Substitutions in a minibinder against a serine hydrolase family protein

The binder covered a surface made mostly of loops, with a few helical residues, where tyrosines and a phenylalanine lay among polar and charged side chains. This surface belonged to a serine hydrolase family protein from unclassified Candidatus Naiadarchaeales, possibly one domain of it.

Target sequence: MNFLILHGYGGYPNENWFPWIKKELEKLGHTVEVPQLPESEKPDLGKWMDEVAKYDEIFGGDLIIIGHSMGVTLGLRKLETIENPIKAFISVAGFAEKLDSRYDKVVKTFMETQFDWEKIKQNCKSFYVYQSDNDSYVPVQAGEKLSKNLGAEFILVKNAGHFNSFAGYNKFESLLEKIKTIL

Starting binder, 68 residues: SEELKKYFLEELEEARKEFEKAGAPELFEKQRKFMYKQKDRSGSPEEISYAVRNAVRDVLAPYNPDYQ

Here is the predicted structure of the unmutated complex.
């Protein structure tokens, strides 16, 4: 299988659980890509989409996308554009709307058009949404709305914060076990 | 490397100033240990900068709604 892991605002490939899950999936014989999205503290849809386009050759039935935070939003925008449906899309602390917060300026270019949920659902076979009940960035309601729009399996994790290193997520063992059930 | 170590110490001092400016110097001391752990996972000056800024944001954004 191919995996594409998309970081969020201010993110980088070696943060959070990304290097850990990459190593675990590679031990199982999979290929894992964790690109550095350009200027991650000034997210821009056009620039981020250009970076993801470098991976177009892996898009198809053998791809699982895992997004964290704004990486989910990027992944949704990519799913609006592809020709070959992917196997699965996993949202970790994701959202698809402005959150009425200081971060609305950060997400602006990603939110200028409505999401084409029908196209997104045509381009991916299954959807999974991980949300925390105490995320200080993303209200749980945003994750619930995302899950409803995707027809996703919704997985609520108590006290997971933003699923980042600060919340103790240098590993994400239950995500790895879920991935094994998808494969 | 010694080069990455010097860069980290500069980022750490800027973070300390951010906490002082926010009126929360005690929260810097609490977060400083975490920032050192994140430095150990970073492989470039850019990643160090992101890691320190994220650690500051994780604490100061909820604490001070005016923090950018």
């Amino acid at each position: 299988m191919n995996f594409l892991i998309l970081h969020g605002y201010g993110g980088y490939p070696n943060e959070n659980w990304f290097p850990w899950i990459k190593k675990e999936l590679e031990k199982l014989g999979h290929t894992v890509e964790v690109p550095q999205l350009p200027e991650s503290e000034k997210p821009d849809l056009g620039k981020w989409m250009d970076e993801v386009a470098k991976y177009d050759e892996i898009f198809g039935g053998d791809l699982i996308i895992i997004g964290h935070s704004m990486g989910v939003t990027l992944g949704l925008r990519k799913l609006e554009t592809i020709e070959n449906p992917i196997k699965a899309f996993i949202s970790v602390a994701g959202f698809a709307e402005k959150l009425d917060s200081r971060y609305d300026k950060v997400v602006k270019t990603f939110m200028e058009t409505q999401f084409d949920w029908e196209k997104i659902k045509q381009n991916c076979k299954s959807f999974y949404v991980y949300q925390s009940d105490n995320d200080s960035y993303v209200p749980v309601q945003a994750g619930e709305k995302l899950s409803k729009n995707l027809g996703a399996e919704f997985i609520l994790v108590k006290n997971a914060g933003h699923f980042n290193s600060f919340a103790g997520y240098n590993k994400f063992e239950s995500l790895l076990e879920k991935i094994k059930t998808i494969l | 490397s010694e080069e990455l170590k010097k860069y980290f110490l500069e980022e750490l001092e800027e973070a300390r100033k951010e906490f002082e400016k926010a009126g929360a110097p005690e929260l810097f001391e609490k977060q400083r240990k975490f920032m050192y752990k994140q430095k150990d996972r970073s492989g470039s000056p850019e990643e160090i900068s992101y890691a320190v800024r994220n650690a500051v944001r994780d604490v100061l954004a909820p604490y001070n709604p005016d923090y950018q």

All structures and binding outcomes here came from computation, with nothing measured experimentally. Every substitution was in the binder. Each variant was made from the best design so far, the parent sequence, and its substitutions were kept only if it ranked higher.

Following F34→Q and V59→E, the target was predicted to be bound far worse than by the parent sequence. No reliable complex emerged. F34 in helix 2 had rested against target S165 and F166, and V59 in helix 3 against F166. Two polar replacements probably spoiled the hydrophobic cover over that ring.

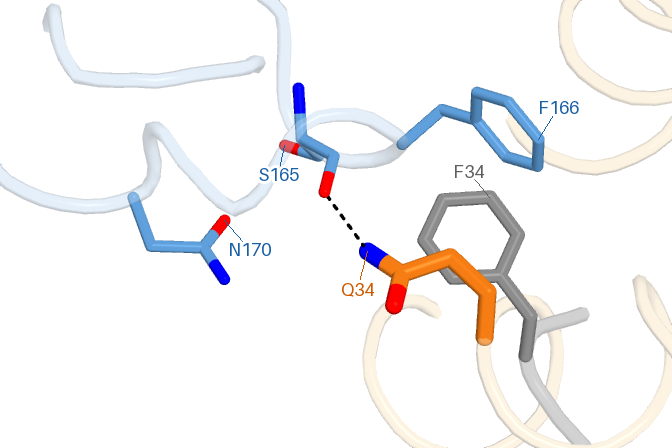
F34→Q near target S165, F166 and N170, with the old side chain gray, the new one orange and target residues blue. Here and below, any dashes link polar atoms that lie close in one sampled model; a bond that most other predictions lack is treated as absent in the text.

The binder with Y50→S and Q68→R was a weaker predicted hit than the parent sequence. Y50 in helix 3 had lain against target Y12 and E41. Serine still touched Y12 and hydrogen-bonded to E41, while the terminal R68 gained a backbone hydrogen bond to target R102. However, binder R53 lost its salt bridge to E41 and binder R57 left target Y137, losses that may have outweighed the gains.

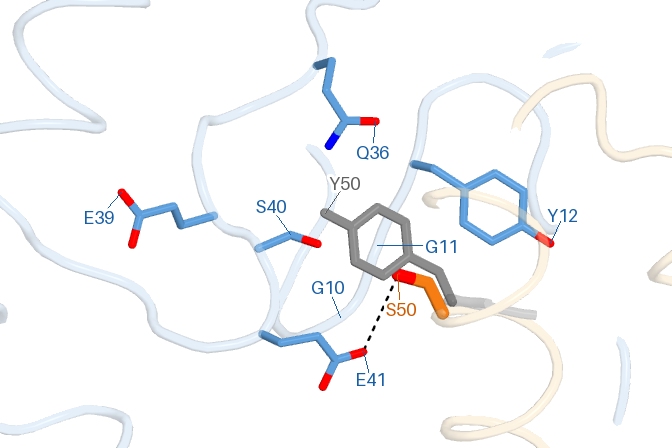
Y50→S with nearby target residues, including Y12, S40 and E41.

With E47→G and R53→K in place, the target was expected to be engaged far worse than by the parent sequence. The binder's placement became uncertain. In helix 3, E47 had touched target Y12 and hydrogen-bonded to N14, and R53 had paired with target E41. Glycine removes the side chain and tends to loosen helices, while lysine keeps the charge with less reach. Either could have contributed.

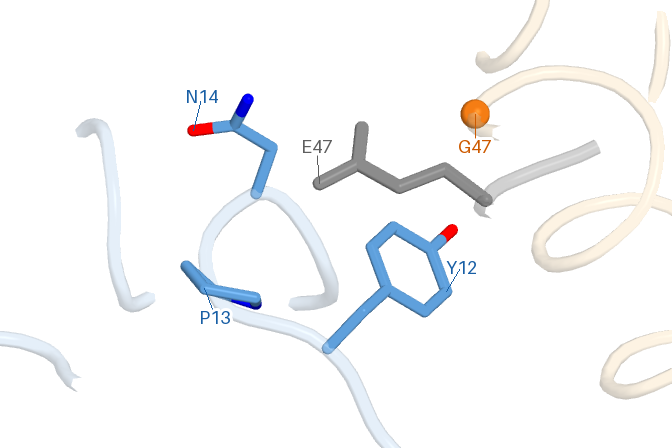
E47→G beside target Y12, P13 and N14.

Per the model, R57→M with P65→K probably lowered affinity greatly, leaving no dependable binding geometry. R57 in helix 3 had hydrogen-bonded to target Y9 and lain against Y9, Y103 and Y137. Methionine lacks the flat, charged group that suits such tyrosines. Replacing P65, whose backbone bonded to target R102, may also have loosened the tail loop.

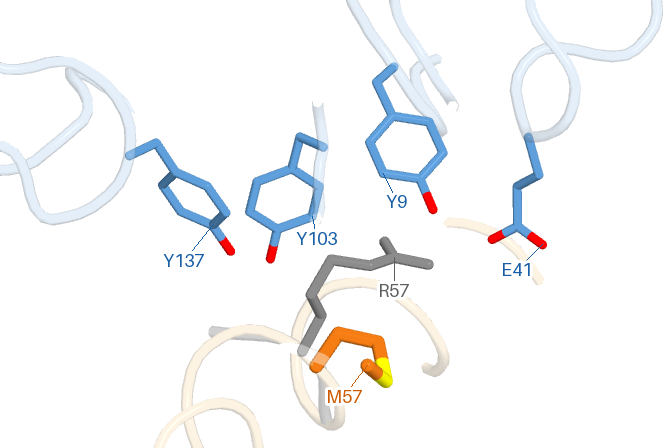
R57→M overlaid on the earlier design's pose, with target Y9, E41, Y103 and Y137.

For predicted binding, Y50→H with Q68→Y was about neutral, so the parent sequence stayed. Histidine kept a ring against target Y12 and E41, reached G10, and hydrogen-bonded to S40 and E41. Y68 only grazed target R102. Binder R57 lost contact with target Y103 and Y137, and binder Y67 lost its bond to R102, so gains and losses may have cancelled.

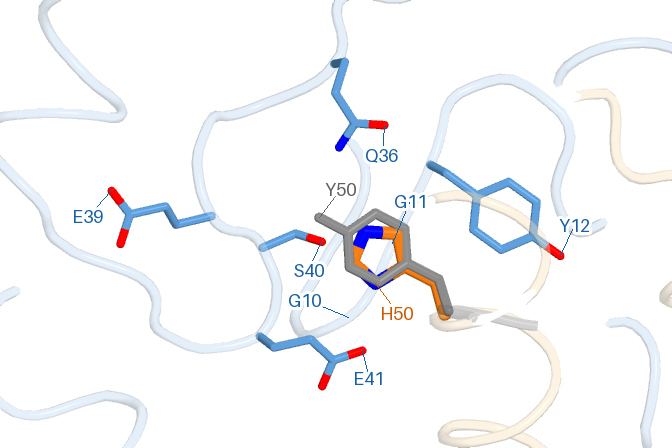
Y50→H among target residues including G10, Y12, S40 and E41.

Following Q38→W and A51→L, modelled binding was far poorer than for the parent sequence, and the complex could not be placed reliably. Q38 in helix 2 had only skimmed target Y12 and S165, whereas A51 in helix 3 sat against Y12. Both replacements added bulk, which plausibly crowded that tyrosine.

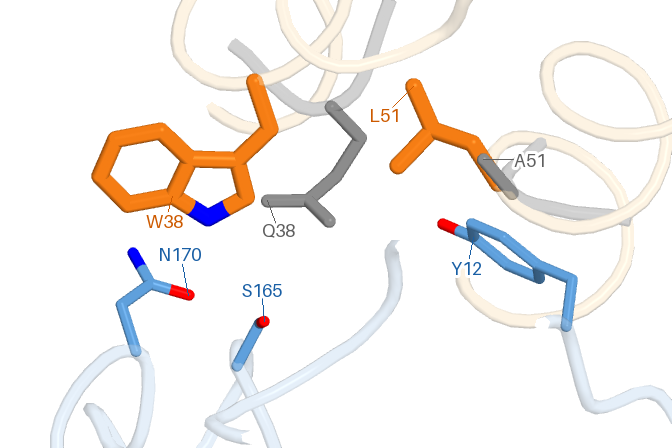
Q38→W and A51→L overlaid on the earlier design's pose, with target Y12, S165 and N170.

The binder with N54→T and R57→L was a much weaker predicted hit than the parent sequence. It had no well-defined position on the target. N54 in helix 3 had hydrogen-bonded to the backbone of target G10, which the shorter threonine might not reach. Leucine could not reproduce the arginine's hydrogen bond to target Y9.

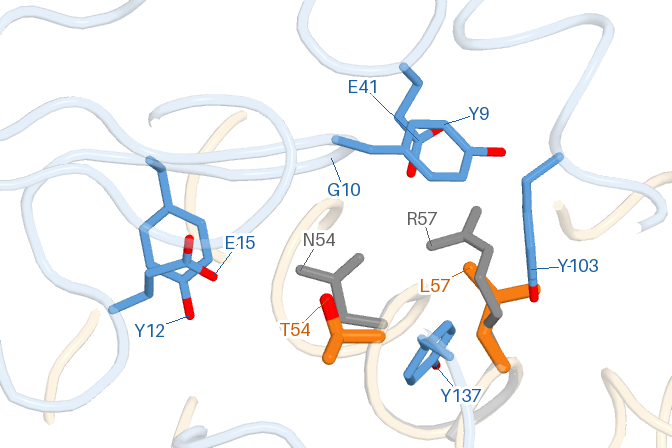
R57→L and N54→T overlaid on the earlier design's pose, with target residues including Y9, G10, Y103 and Y137.

With R41→Q and E47→A in place, computed engagement fell far below that of the parent sequence, and no trustworthy arrangement remained. Binder R41, in helix 2, had hydrogen-bonded to target S165, N170 and the backbone of N16. Glutamine seemed too short to span these, and alanine could not replace the bond from E47 to target N14.

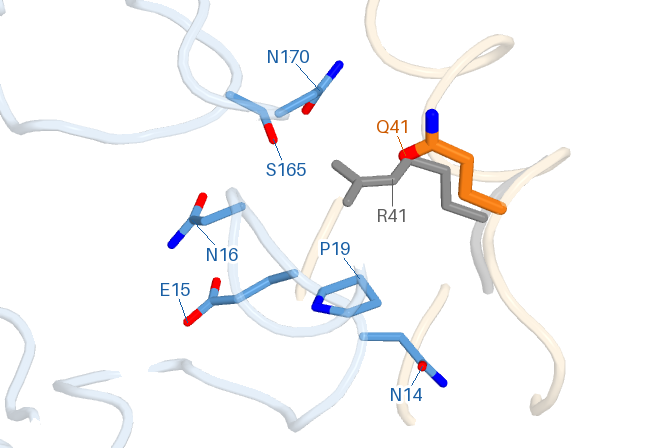
R41→Q overlaid on the earlier design's pose, with target residues including N16, S165 and N170.

Per the model, E47→N with A51→S probably cut affinity sharply. The docking was uncertain despite the modest chemical changes. Both original residues had touched target Y12. Asparagine may have fallen short of target N14, while serine put a hydroxyl where a plain methyl had met the tyrosine.

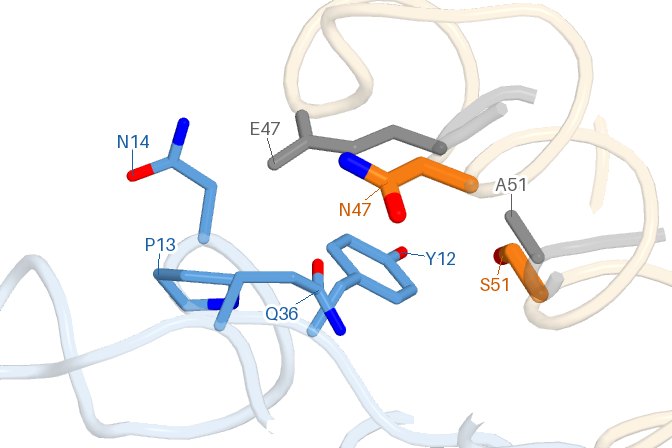
E47→N and A51→S near target Y12, P13, N14 and Q36.

For predicted binding, A51→E with Y67→M was strongly detrimental, and gave no credible complex. Glutamate brought bulk and charge to the alanine's spot against target Y12, possibly also repelling target E15. Y67 in the tail had bonded to target R102 through its backbone, which methionine could in principle also do.

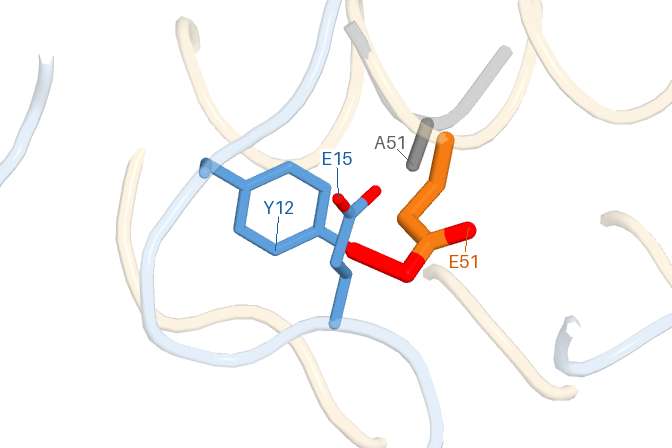
A51→E beside target Y12 and E15.

Following N54→T and R57→W, the target was expected to be bound much less well than by the parent sequence. The binding mode was unresolved. Tryptophan offered an aromatic face to target Y9, Y103 and Y137, but lacked arginine's charge and flexibility. Threonine again put the bond to target G10 at risk, so neither position could be blamed alone.

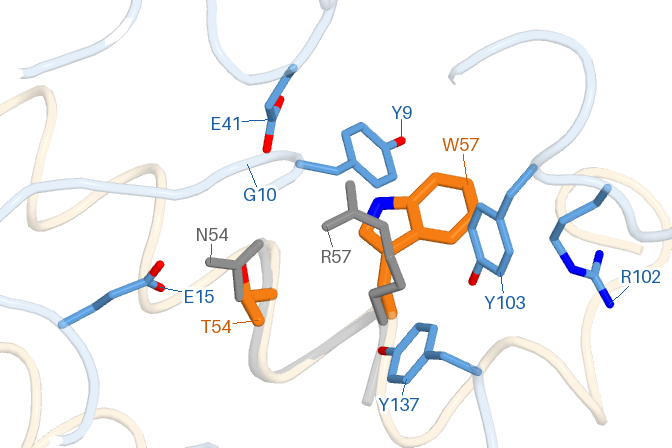
R57→W and N54→T overlaid on the earlier design's pose, with target residues including Y9, G10, Y103 and Y137.

The binder with A51→Y and P62→V was a far weaker computed hit than the parent sequence, with no settled orientation. P62 in helix 3 had only brushed target S136, so little direct contact was at stake there. A large ring in the alanine's place against target Y12 seemed the likelier problem.

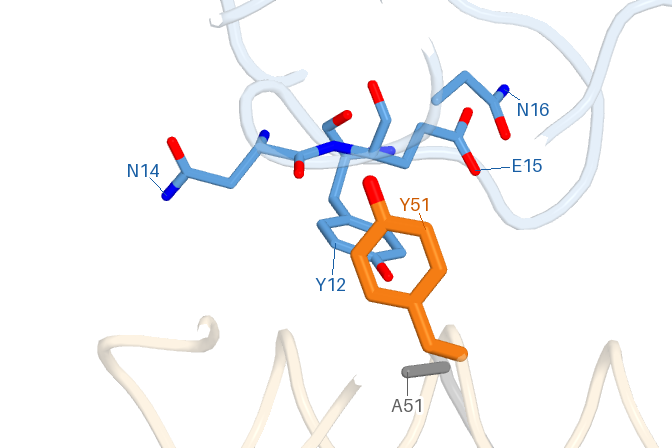
A51→Y overlaid on the earlier design's pose, with target Y12, N14, E15 and N16.

With Q31→H and D66→E in place, the target was predicted to be engaged better than by the parent sequence, and both were carried forward. H31 in helix 2 kept the glutamine's contact with target F166, perhaps with a better ring-to-ring fit. In the tail, E66 made a backbone hydrogen bond to target R102, which D66 had hardly reached. Binder R41 gained contacts with target Y12, N14 and N16 but stopped resting on N170, and binder E47 and R53 lost some packing.

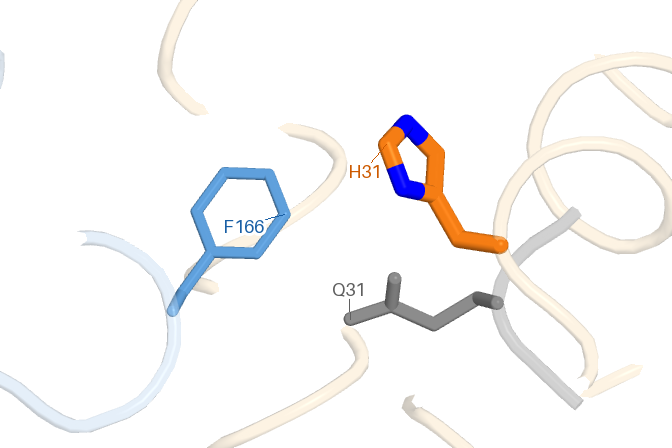
Q31→H next to target F166.

Per the model, F34→W with A61→W probably reduced affinity greatly. W34 still lay against target S165 and F166. A61 in helix 3 had touched target Y137, and W61 extended this to R102, Y103 and S136, hydrogen-bonding to the S136 backbone. Meanwhile binder R41, Y50 and R57 lost links to target Y12, G10 and Y137, respectively. The added bulk may have shifted the binder, but the contacts did not readily explain so large a drop.

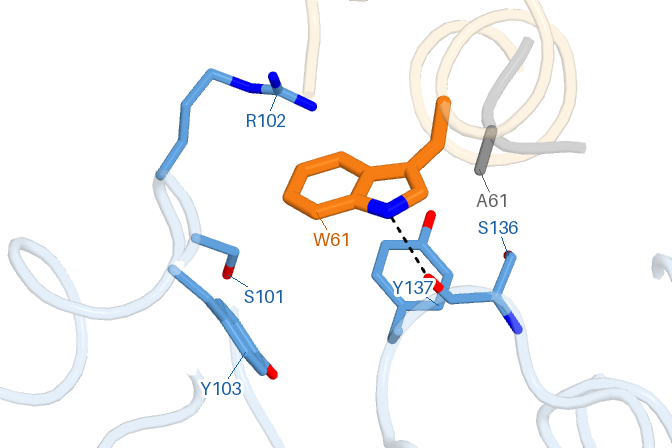
A61→W with target S101, R102, Y103, S136 and Y137.

For predicted binding, G43→D with P62→Q was beneficial, and this variant became the parent sequence. Loop residue G43 had made no lasting contact, whereas aspartate hydrogen-bonded to target N14. Q62 settled against target F166, which proline had only skimmed, and binder Y63 joined it, possibly because removing proline relaxed the end of helix 3. Binder E66 lost its bond to target R102, and binder R41 traded packing against target Y12 and N16 for N170.

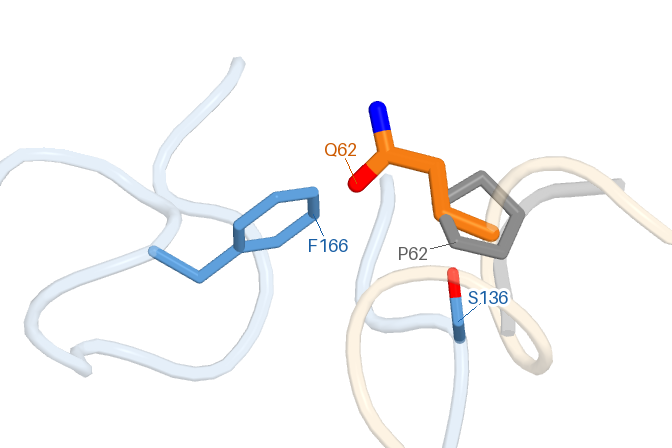
P62→Q near target S136 and F166.

Following Y7→H and Q68→I, modelled binding was better than for the parent sequence, and both were kept. Position 7 in helix 1 made no persistent target contact with either residue. Q68 had hydrogen-bonded to the backbone of target S136. Isoleucine instead lay against target Y103 and Y137 and bonded backbone to backbone with R102. This hydrophobic fit seemed the likelier source of the gain, though it was not tested alone.

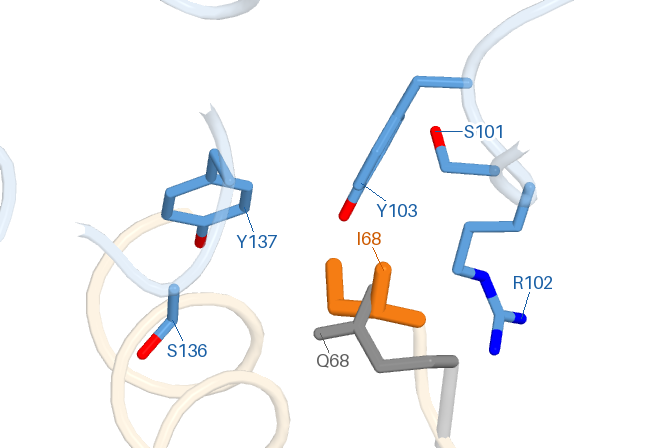
Q68→I among target S101, R102, Y103, S136 and Y137.

The binder with Y63→L and I68→Q was a weaker predicted hit than the parent sequence. At the end of helix 3, leucine lost the tyrosine's contact with target F166. Q68 touched target R102 and Y103 but no longer Y137, and binder Y67 lost a hydrogen bond to Y103. Reduced cover of the target's aromatic rings probably accounted for the decline.

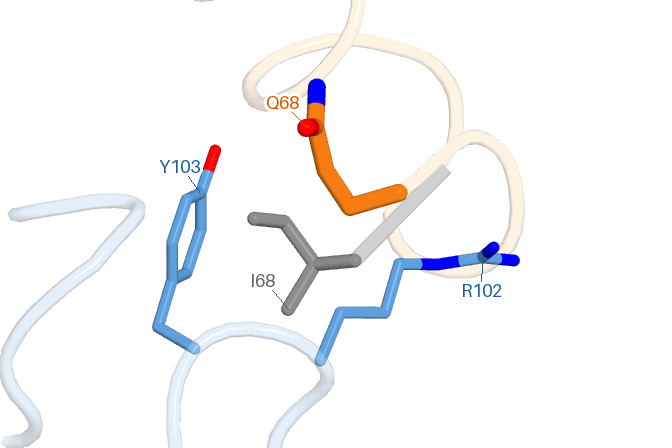
I68→Q beside target R102 and Y103, with the old binder overlaid on the new pose.

With S42→Y and D58→I in place, the target was expected to be engaged far worse than by the parent sequence. No convincing complex was found. D58 in helix 3 had hydrogen-bonded to target Y137 and N164 while touching F166, and an isoleucine side chain could not supply those bonds. Loop residue S42 had scarcely met target Y12, so a tyrosine there may also have been too large.

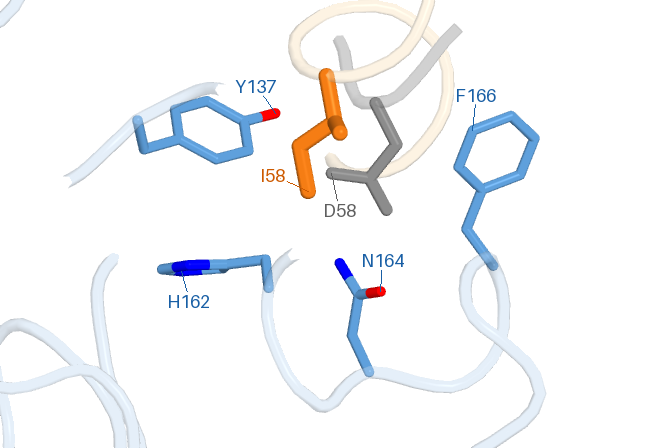
D58→I overlaid on the earlier design's pose, with target Y137, H162, N164 and F166.

The best design overall carried Y7→H, Q31→H, G43→D, P62→Q, D66→E and Q68→I. Its predicted binding was far better than that of the starting binder, and its interface was modelled with confidence.

Final binder: SEELKKHFLEELEEARKEFEKAGAPELFEKHRKFMYKQKDRSDSPEEISYAVRNAVRDVLAQYNPEYI

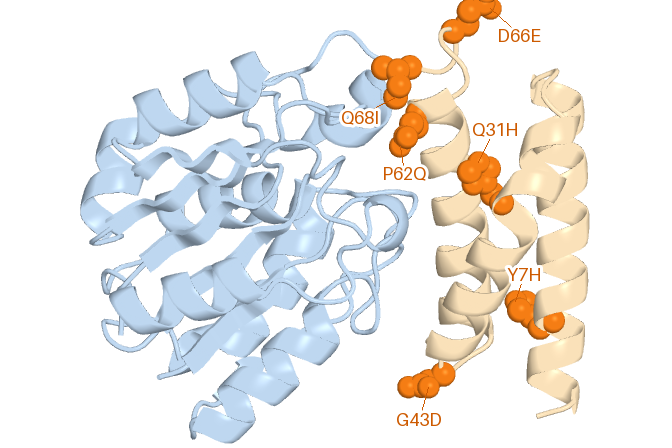
The final complex, with the target pale blue, the binder pale orange and side chains that differ from the start as orange spheres.

Because substitutions came in pairs, preferences at single positions remained inferences. The predictions favored surrounding target F166 with rings and nonpolar surface, supplied by binder H31, F34, V59 and Y63, with Q62 alongside. Against target Y12 they favored a small alanine at 51 and a ring at 50, either tyrosine or histidine. In the tail, they favored hydrophobic I68 against target Y103 and Y137, with backbone bonds to R102.

The favored polar anchors were binder R41 reaching target N16, S165 and N170, binder D43 and E47 at target N14, and binder N54 at target G10 and E15. Binder R53 and R57 both paired with target E41, with R57 also lying against target Y9 and Y103, while binder D58 bonded to target Y137 and N164. The predictions argued against shortening these anchors or making them hydrophobic, putting polar residues at 34 and 59 together, placing bulk or polarity at 51, and adding tryptophans at 34 and 61 together.